# A minibinder interface on a DUF4254 domain-containing protein

A loop histidine lies at the center of this site on the target, a DUF4254 domain-containing protein from an unclassified Blastococcus. An 87-residue minibinder meets it with two helices. All structures here are models, and every effect on binding is a prediction drawn from them, not a measurement.

Target: MADRTPTVVELMAEHTDAFLWNRSPDQQPDDDYVVDPAALGISPELVARLATWNVEWSRRALDLGGPGDRVVEAAAWAREGLRLAHRLQNEFDALGHDIDVRCAHDDDPRPLRERRGP

Starting binder: MSFEELSKKELIVGDGYYEDGSPFTKPYEDLYKELKESANGKYTEKELKVLVVVFVRAAILAIKRKGSIDINKLKKNAFKFVDLILA

Here is the predicted structure of the unmutated complex.
Amino acid sequence: MADRTPTVVELMAEHTDAFLWNRSPDQQPDDDYVVDPAALGISPELVARLATWNVEWSRRALDLGGPGDRVVEAAAWAREGLRLAHRLQNEFDALGHDIDVRCAHDDDPRPLRERRGP
Amino acid sequence: MSFEELSKKELIVGDGYYEDGSPFTKPYEDLYKELKESANGKYTEKELKVLVVVFVRAAILAIKRKGSIDINKLKKNAFKFVDLILA
Repeated sequence: MADRTPTVVELMAEHTDAFLWNRSPDQQPDDDYVVDPAALGISPELVARLATWNVEWSRRALDLGGPGDRVVEAAAWAREGLRLAHRLQNEFDALGHDIDVRCAHDDDPRPLRERRGP
Repeated sequence: MSFEELSKKELIVGDGYYEDGSPFTKPYEDLYKELKESANGKYTEKELKVLVVVFVRAAILAIKRKGSIDINKLKKNAFKFVDLILA
């Protein structure tokens, strides 16, 4: 049985343990909507960093993060998300995957490969 | 979705079904009471509201992925994720 590898993946925080989403335009109804980065060979360290980044979003969005400047902290969190998305793109490329990574929390629509990392 | 949005909606209404085929339709208050009972005193009221949000988002995701939900699996996953965000 051949599993279909996504061609477009989006990093997007959610109030679940999923944060990486299949956005491939050719995905079929039976393709998994959630992407497992460990199954695609992404380093355990990056997987852990992505998971922590996702948890931090929920802590803040649900008022569990404690005192802080919401605007500054949201901007820093989004910048970290973009940095992690660039690293994810680099690891996919190094592994030979033909996958475009997108970051839902960044306003720049250009593909990450066409941008310098933060 | 904020707590205020959740508390004002008939939540968990959609095209979703439990794995036994019954429709997944619960008002917020019934879901809160069920999750509170399942948690058996583990969480404060604020934390239970967080648990409701997490459970609802997990249920929506399960419907999108499989068209159905397994209530016991969703509860386990929601408790696990809430424990992570409280850690």

The binder's third helix runs from target D63 and L64, past E14 and H15, to W21 and D32. Its fourth helix rests against target V55, S58 and R59. Each round changes the parent, meaning the best design so far, and is compared with it.

## The third helix and outlying loops

Round 1 changes L to M at position 61, where the third-helix leucine touches target W21 and V34. The mutation is predicted to boost affinity, and the variant becomes the parent. Methionine keeps both contacts and adds target T16, A18 and Y33, while binder K64 and R65 also reach Y33. Its longer, flexible chain probably fills this patch more completely.

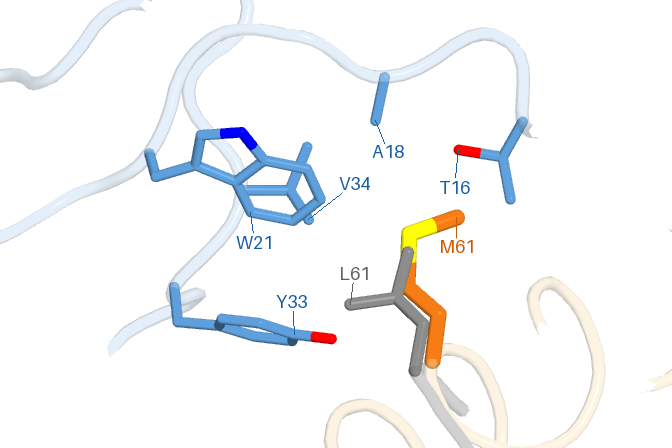
L to M at position 61, with the old side chain gray, the new one orange, and target T16, A18, W21, Y33 and V34 blue. The close-ups each come from a single predicted structure, whose polar contacts are dashed; only those that persist from model to model count as bonds in the text.

Round 2 changes V to L at position 50, a third-helix site against target L62 and L64. The computed result is a large regression from the parent. Leucine retains only L62, and binder R57 and F81 lose target H15 and S58, respectively. Its shape may unsettle both helices.

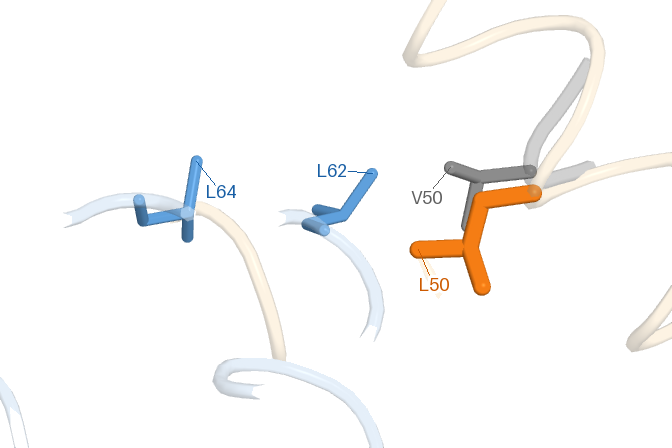
V to L at position 50, beside target L62 and L64.

Round 3 changes L to G at position 11, a loop residue with no persistent target contact. With glycine, the modeled binder appears to bind just as tightly, and the parent stays. Glycine also lies clear of the target, which likely explains the tie.

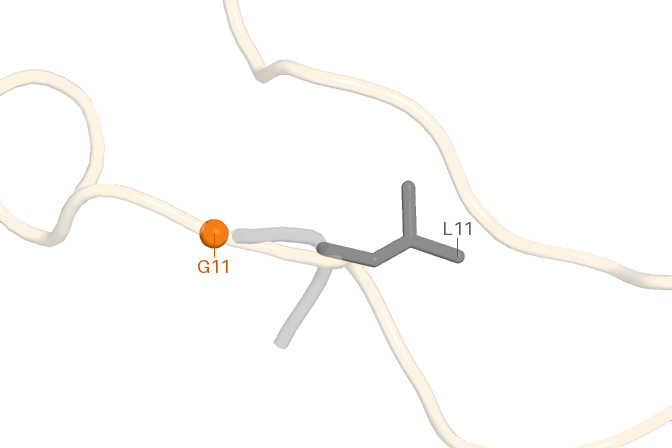
L to G at position 11, with no target residue close enough to draw.

Round 4 changes R to E at position 65, where the third-helix arginine forms a salt bridge with target D32 and lies against Y33 and V34. The mutation is predicted to compromise affinity severely. The variant has no reliable placement on the target, plausibly because glutamate brings a negative charge toward D32.

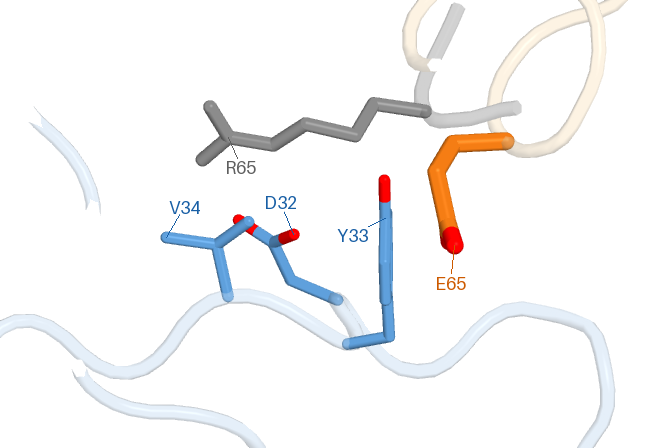
R to E at position 65, laid onto the parent's pose, with target D32, Y33 and V34.

Round 5 changes A to F at position 87, the binder's C-terminus, which grazes target R59. The prediction is a regression from the parent. Phenylalanine finds no lasting partner, although binder I85 gains target V55. A large nonpolar ring left unpaired may account for the cost.

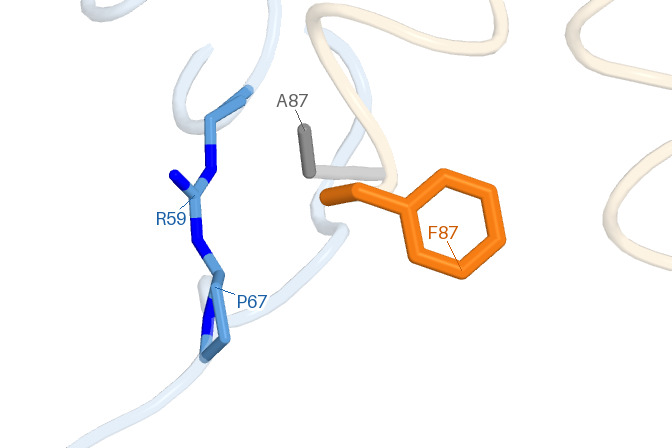
A to F at position 87, near target R59 and P67.

## The charged contacts and their surroundings

Round 6 changes R to K at position 57 and K to H at position 64, both in the third helix. Binder R57 touches target H15 and forms a salt bridge with E14, while binder K64 touches target Y33. With both changes, the modeled binder appears to bind far less tightly. The new residues keep those neighbors, but the salt bridge disappears and binder M61 loses target Y33 and V34. The missing bridge is a likely contributor, though neither change is isolated.

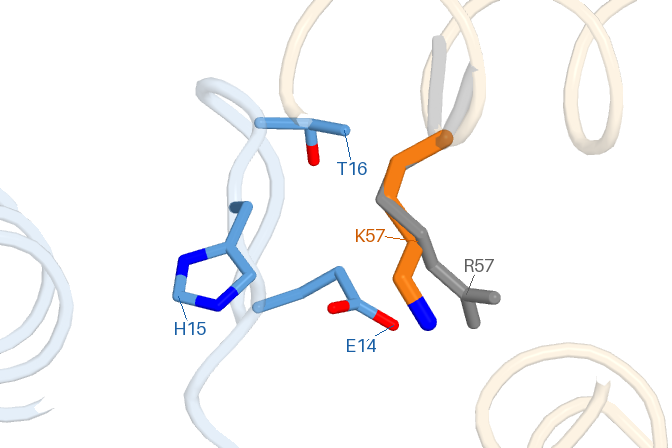
R to K at position 57, with target E14, H15 and T16.

Round 7 pairs R to K at position 57 with K to Q at position 64, again replacing partners of target E14, H15 and Y33. The pair is expected to compromise affinity severely. No dependable bound arrangement emerges. The lysine shared with round 6 is a plausible cause, but position 64 changes both times.

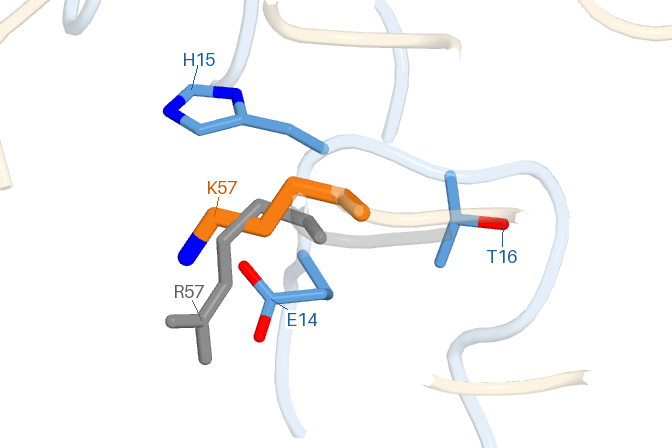
R to K at position 57 in round 7, with target E14, H15 and T16.

Round 8 changes E to L at position 47 and A to P at position 87. Binder E47, in the third helix, has no stable target contact, and A87 only brushes target R59. The computed outcome is a large regression. The binder cannot be placed with confidence, so no contacts show which change is responsible.

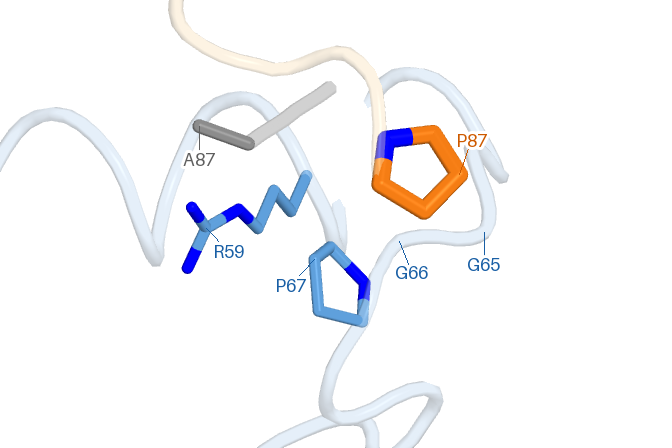
A to P at position 87, laid onto the parent's pose, with target R59, G65, G66 and P67.

Round 9 changes R to K at position 65, the partner of target D32, Y33 and V34. With lysine, the binder is predicted to bind far less tightly. Its placement becomes uncertain. Positive charge alone seems insufficient, which suggests that arginine's reach or its flat, hydrogen-bonding tip matters.

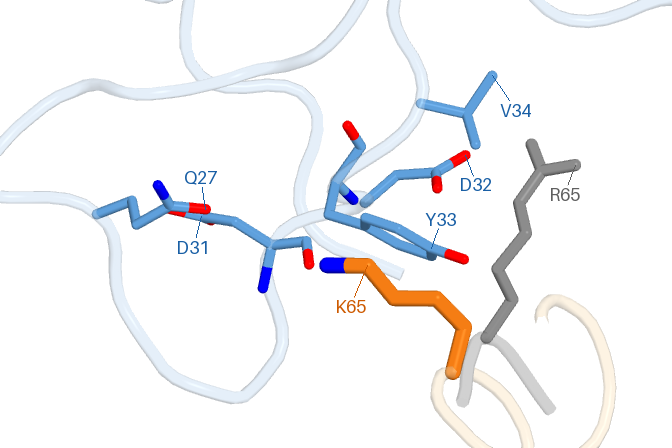
R to K at position 65, laid onto the parent's pose, near target D32, Y33 and V34.

Round 10 changes S to E at position 38 and V to I at position 50. The second-helix serine has no regular target partner, while the valine touches target L62 and L64. Together, the mutations are predicted to compromise affinity greatly. Glutamate stays unengaged and isoleucine keeps both contacts, but binder L84 loses its backbone hydrogen bond to target R59. These differences do not readily explain so large an effect.

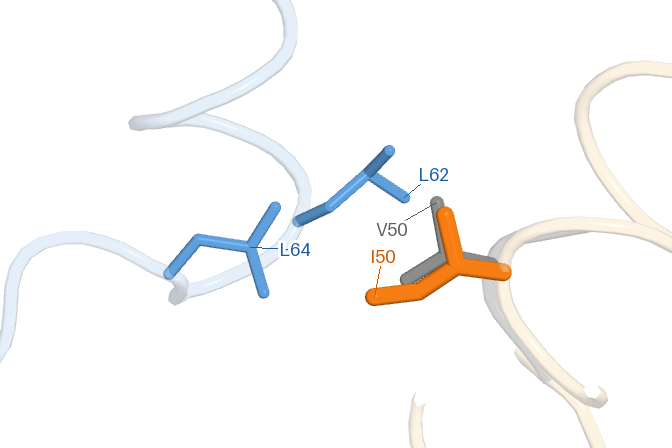
V to I at position 50, beside target L62 and L64.

Round 11 changes R to W at position 65, replacing the arginine against target D32, Y33 and V34. The modeled result is a regression from the parent. Tryptophan contacts target R23 and Y33, and binder V54 and K66 gain target H15 and Y33, respectively. The salt bridge is lost, as are contacts elsewhere with target T16, L62 and the D63 backbone. Aromatic packing may compensate only in part.

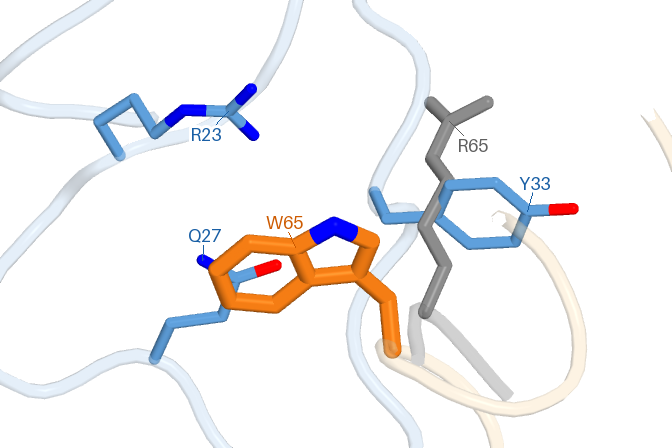
R to W at position 65, with the parent laid onto the new pose, near target R23, Q27 and Y33.

Round 12 changes K to M at position 46 and R to K at position 65. Binder K46, in the third helix, touches target L64 and holds D63 through a salt bridge and a hydrogen bond to its backbone. Binder R65 pairs with target D32. With both replaced, the modeled binder appears to bind much less tightly. Methionine keeps only target L64, lysine merely skims target P29, and several contacts elsewhere lapse. Losing both salt bridges probably contributes, although round 9 shows that the lysine alone is very costly.

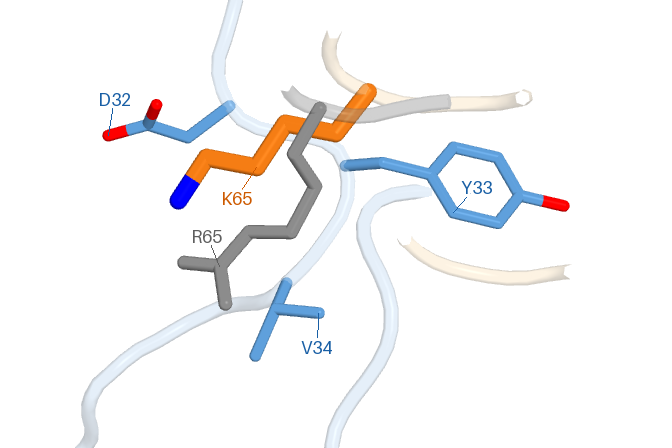
R to K at position 65, with target D32, Y33 and V34.

Round 13 changes R to Q at position 57, opposite target E14 and H15. The mutation is expected to compromise affinity severely. Glutamine touches H15 but loses E14 entirely. This single change supports the inference that the salt bridge is important.

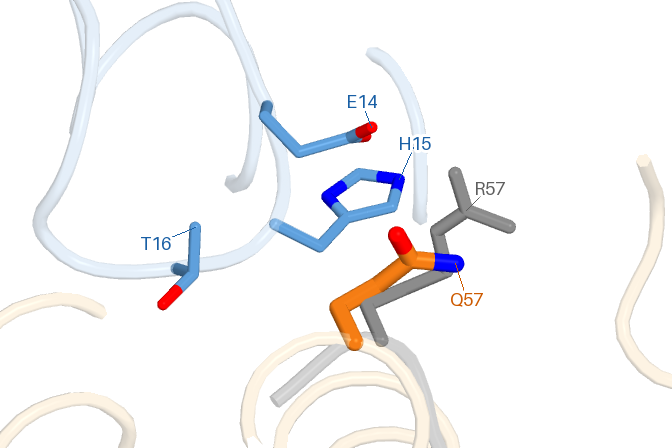
R to Q at position 57, with target E14, H15 and T16.

Round 14 changes K to N at position 46, the partner of target D63 and L64. The prediction is a step back from the parent. Asparagine makes no sustained contact, and binder V50 loses target L62. The short, neutral side chain probably cannot span the gap.

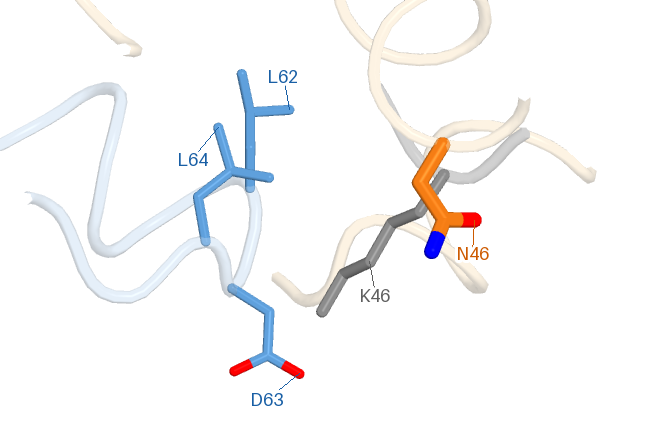
K to N at position 46, near target L62, D63 and L64.

Round 15 changes V to I at position 50 and R to F at position 65. The valine touches target L62 and L64, and the arginine D32, Y33 and V34. With this pair, the binder is predicted to bind about as tightly, and the parent stays. The pose shifts: isoleucine keeps only target L64, while phenylalanine meets target W21, R23 and Y33. Binder M61 trades target T16 and A18 for M12, and binder K64 approaches the like-charged target R23. Aromatic packing in the new pose may offset the lost salt bridge, but neither change can be credited alone.

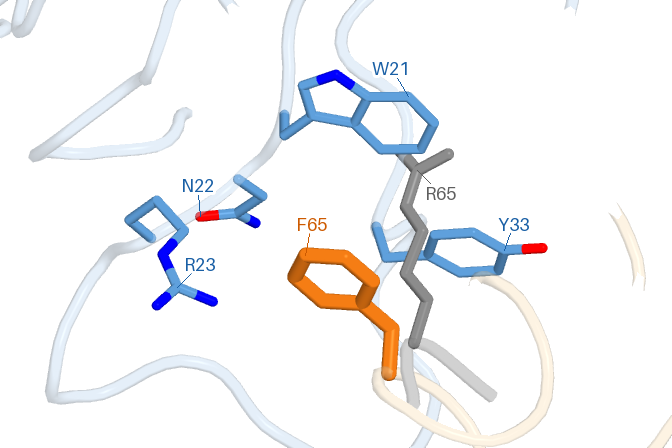
R to F at position 65, with the parent laid onto the new pose, near target W21, N22, R23 and Y33.

Round 16 changes R to N at position 57, replacing the arginine against target E14 and H15. The mutation greatly compromises predicted affinity. No trustworthy pose results, probably because asparagine has neither the length nor the charge to pair with E14.

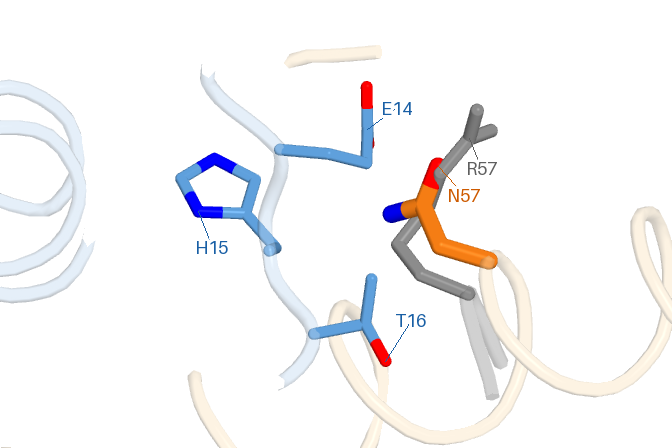
R to N at position 57, with target E14, H15 and T16.

## The N-terminal turns of the third helix

Round 17 changes E to N at position 47, where glutamate has no consistent target contact. The computed result is a large regression from the parent. Asparagine has none either, yet binder K46 loses its hydrogen bond to target D63, binder V50 loses target L64, and target V55 passes from binder F81 to I85. The effect seems indirect, and the contacts do not reveal its origin.

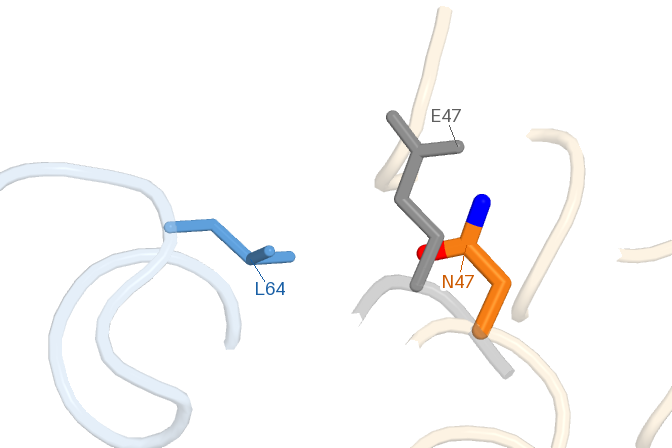
E to N at position 47, near target L64.

Round 18 changes V to M at position 50 and A to S at position 87. The valine rests on target L62 and L64, and the alanine grazes R59. With both changes, the modeled binder appears to bind more tightly, and it becomes the parent. Methionine contacts target H15, S58, L62 and P67, while serine still only brushes R59. Binder K46 gains target L62 and G65, including a hydrogen bond to the L62 backbone, and binder M61 loses target Y33 and V34. The wider reach at position 50 is a plausible explanation, but neither change is tested alone.

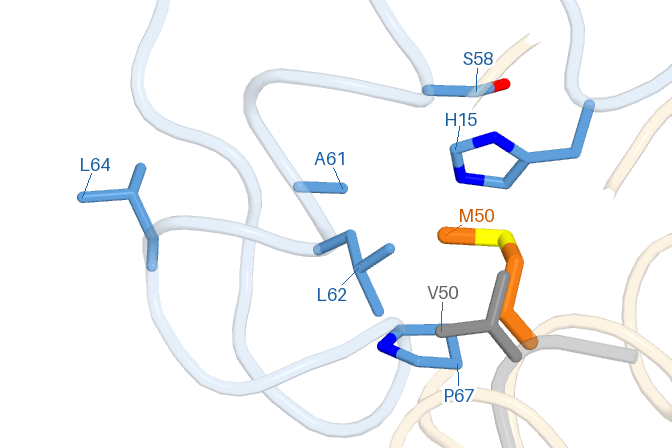
V to M at position 50, among target H15, S58, A61, L62, L64 and P67.

Round 19 changes L to T at position 48, where leucine has no lasting contact with the target. The mutation is predicted to leave affinity about the same and is not carried forward. Threonine is equally unengaged, which likely explains the tolerance.

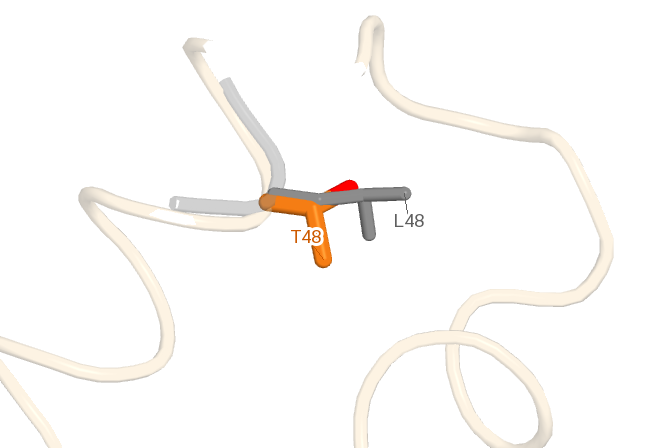
L to T at position 48, with no target residue close enough to draw.

## The whole interface

The best design is that of round 18, with a predicted affinity far better than the starting binder's. It carries V to M at position 50, L to M at position 61 and A to S at position 87.

Final binder: MSFEELSKKELIVGDGYYEDGSPFTKPYEDLYKELKESANGKYTEKELKMLVVVFVRAAIMAIKRKGSIDINKLKKNAFKFVDLILS

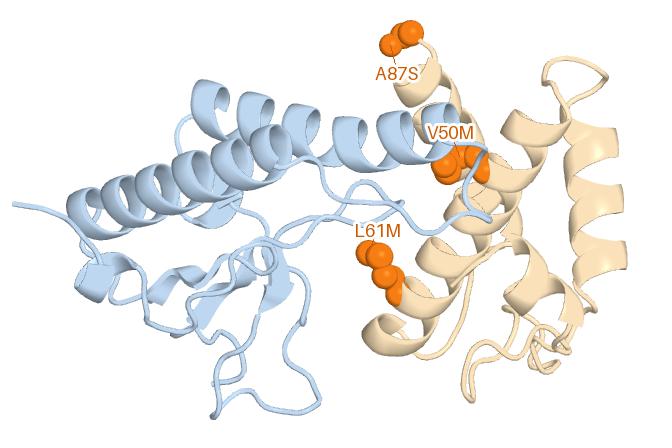
The final complex, with the target pale blue, the binder pale orange and the changed side chains as orange spheres.

The predictions favor arginine at binder positions 57 and 65, paired with target E14 and D32, respectively. They also favor long, flexible, nonpolar side chains: methionine at position 61 against target T16, A18 and W21 and, with less direct support, methionine at position 50 among target H15, S58, L62 and P67. Position 46 suits a lysine that can reach the target backbone. In the fourth helix, binder F81 covers target H15 to D17, V55 and S58, while the backbones of binder L84 and I85 hydrogen-bond to target R59, although no round tests these positions.

The models disfavor every replacement tried for binder R57, as well as glutamate, lysine or tryptophan at position 65. Phenylalanine there only breaks even, alongside isoleucine at position 50 and in a shifted pose. They also argue against leucine at position 50, asparagine at position 46 and phenylalanine at position 87. Among binder residues without target contacts, L11 and L48 tolerate the changes tried, but the predictions favor keeping E47.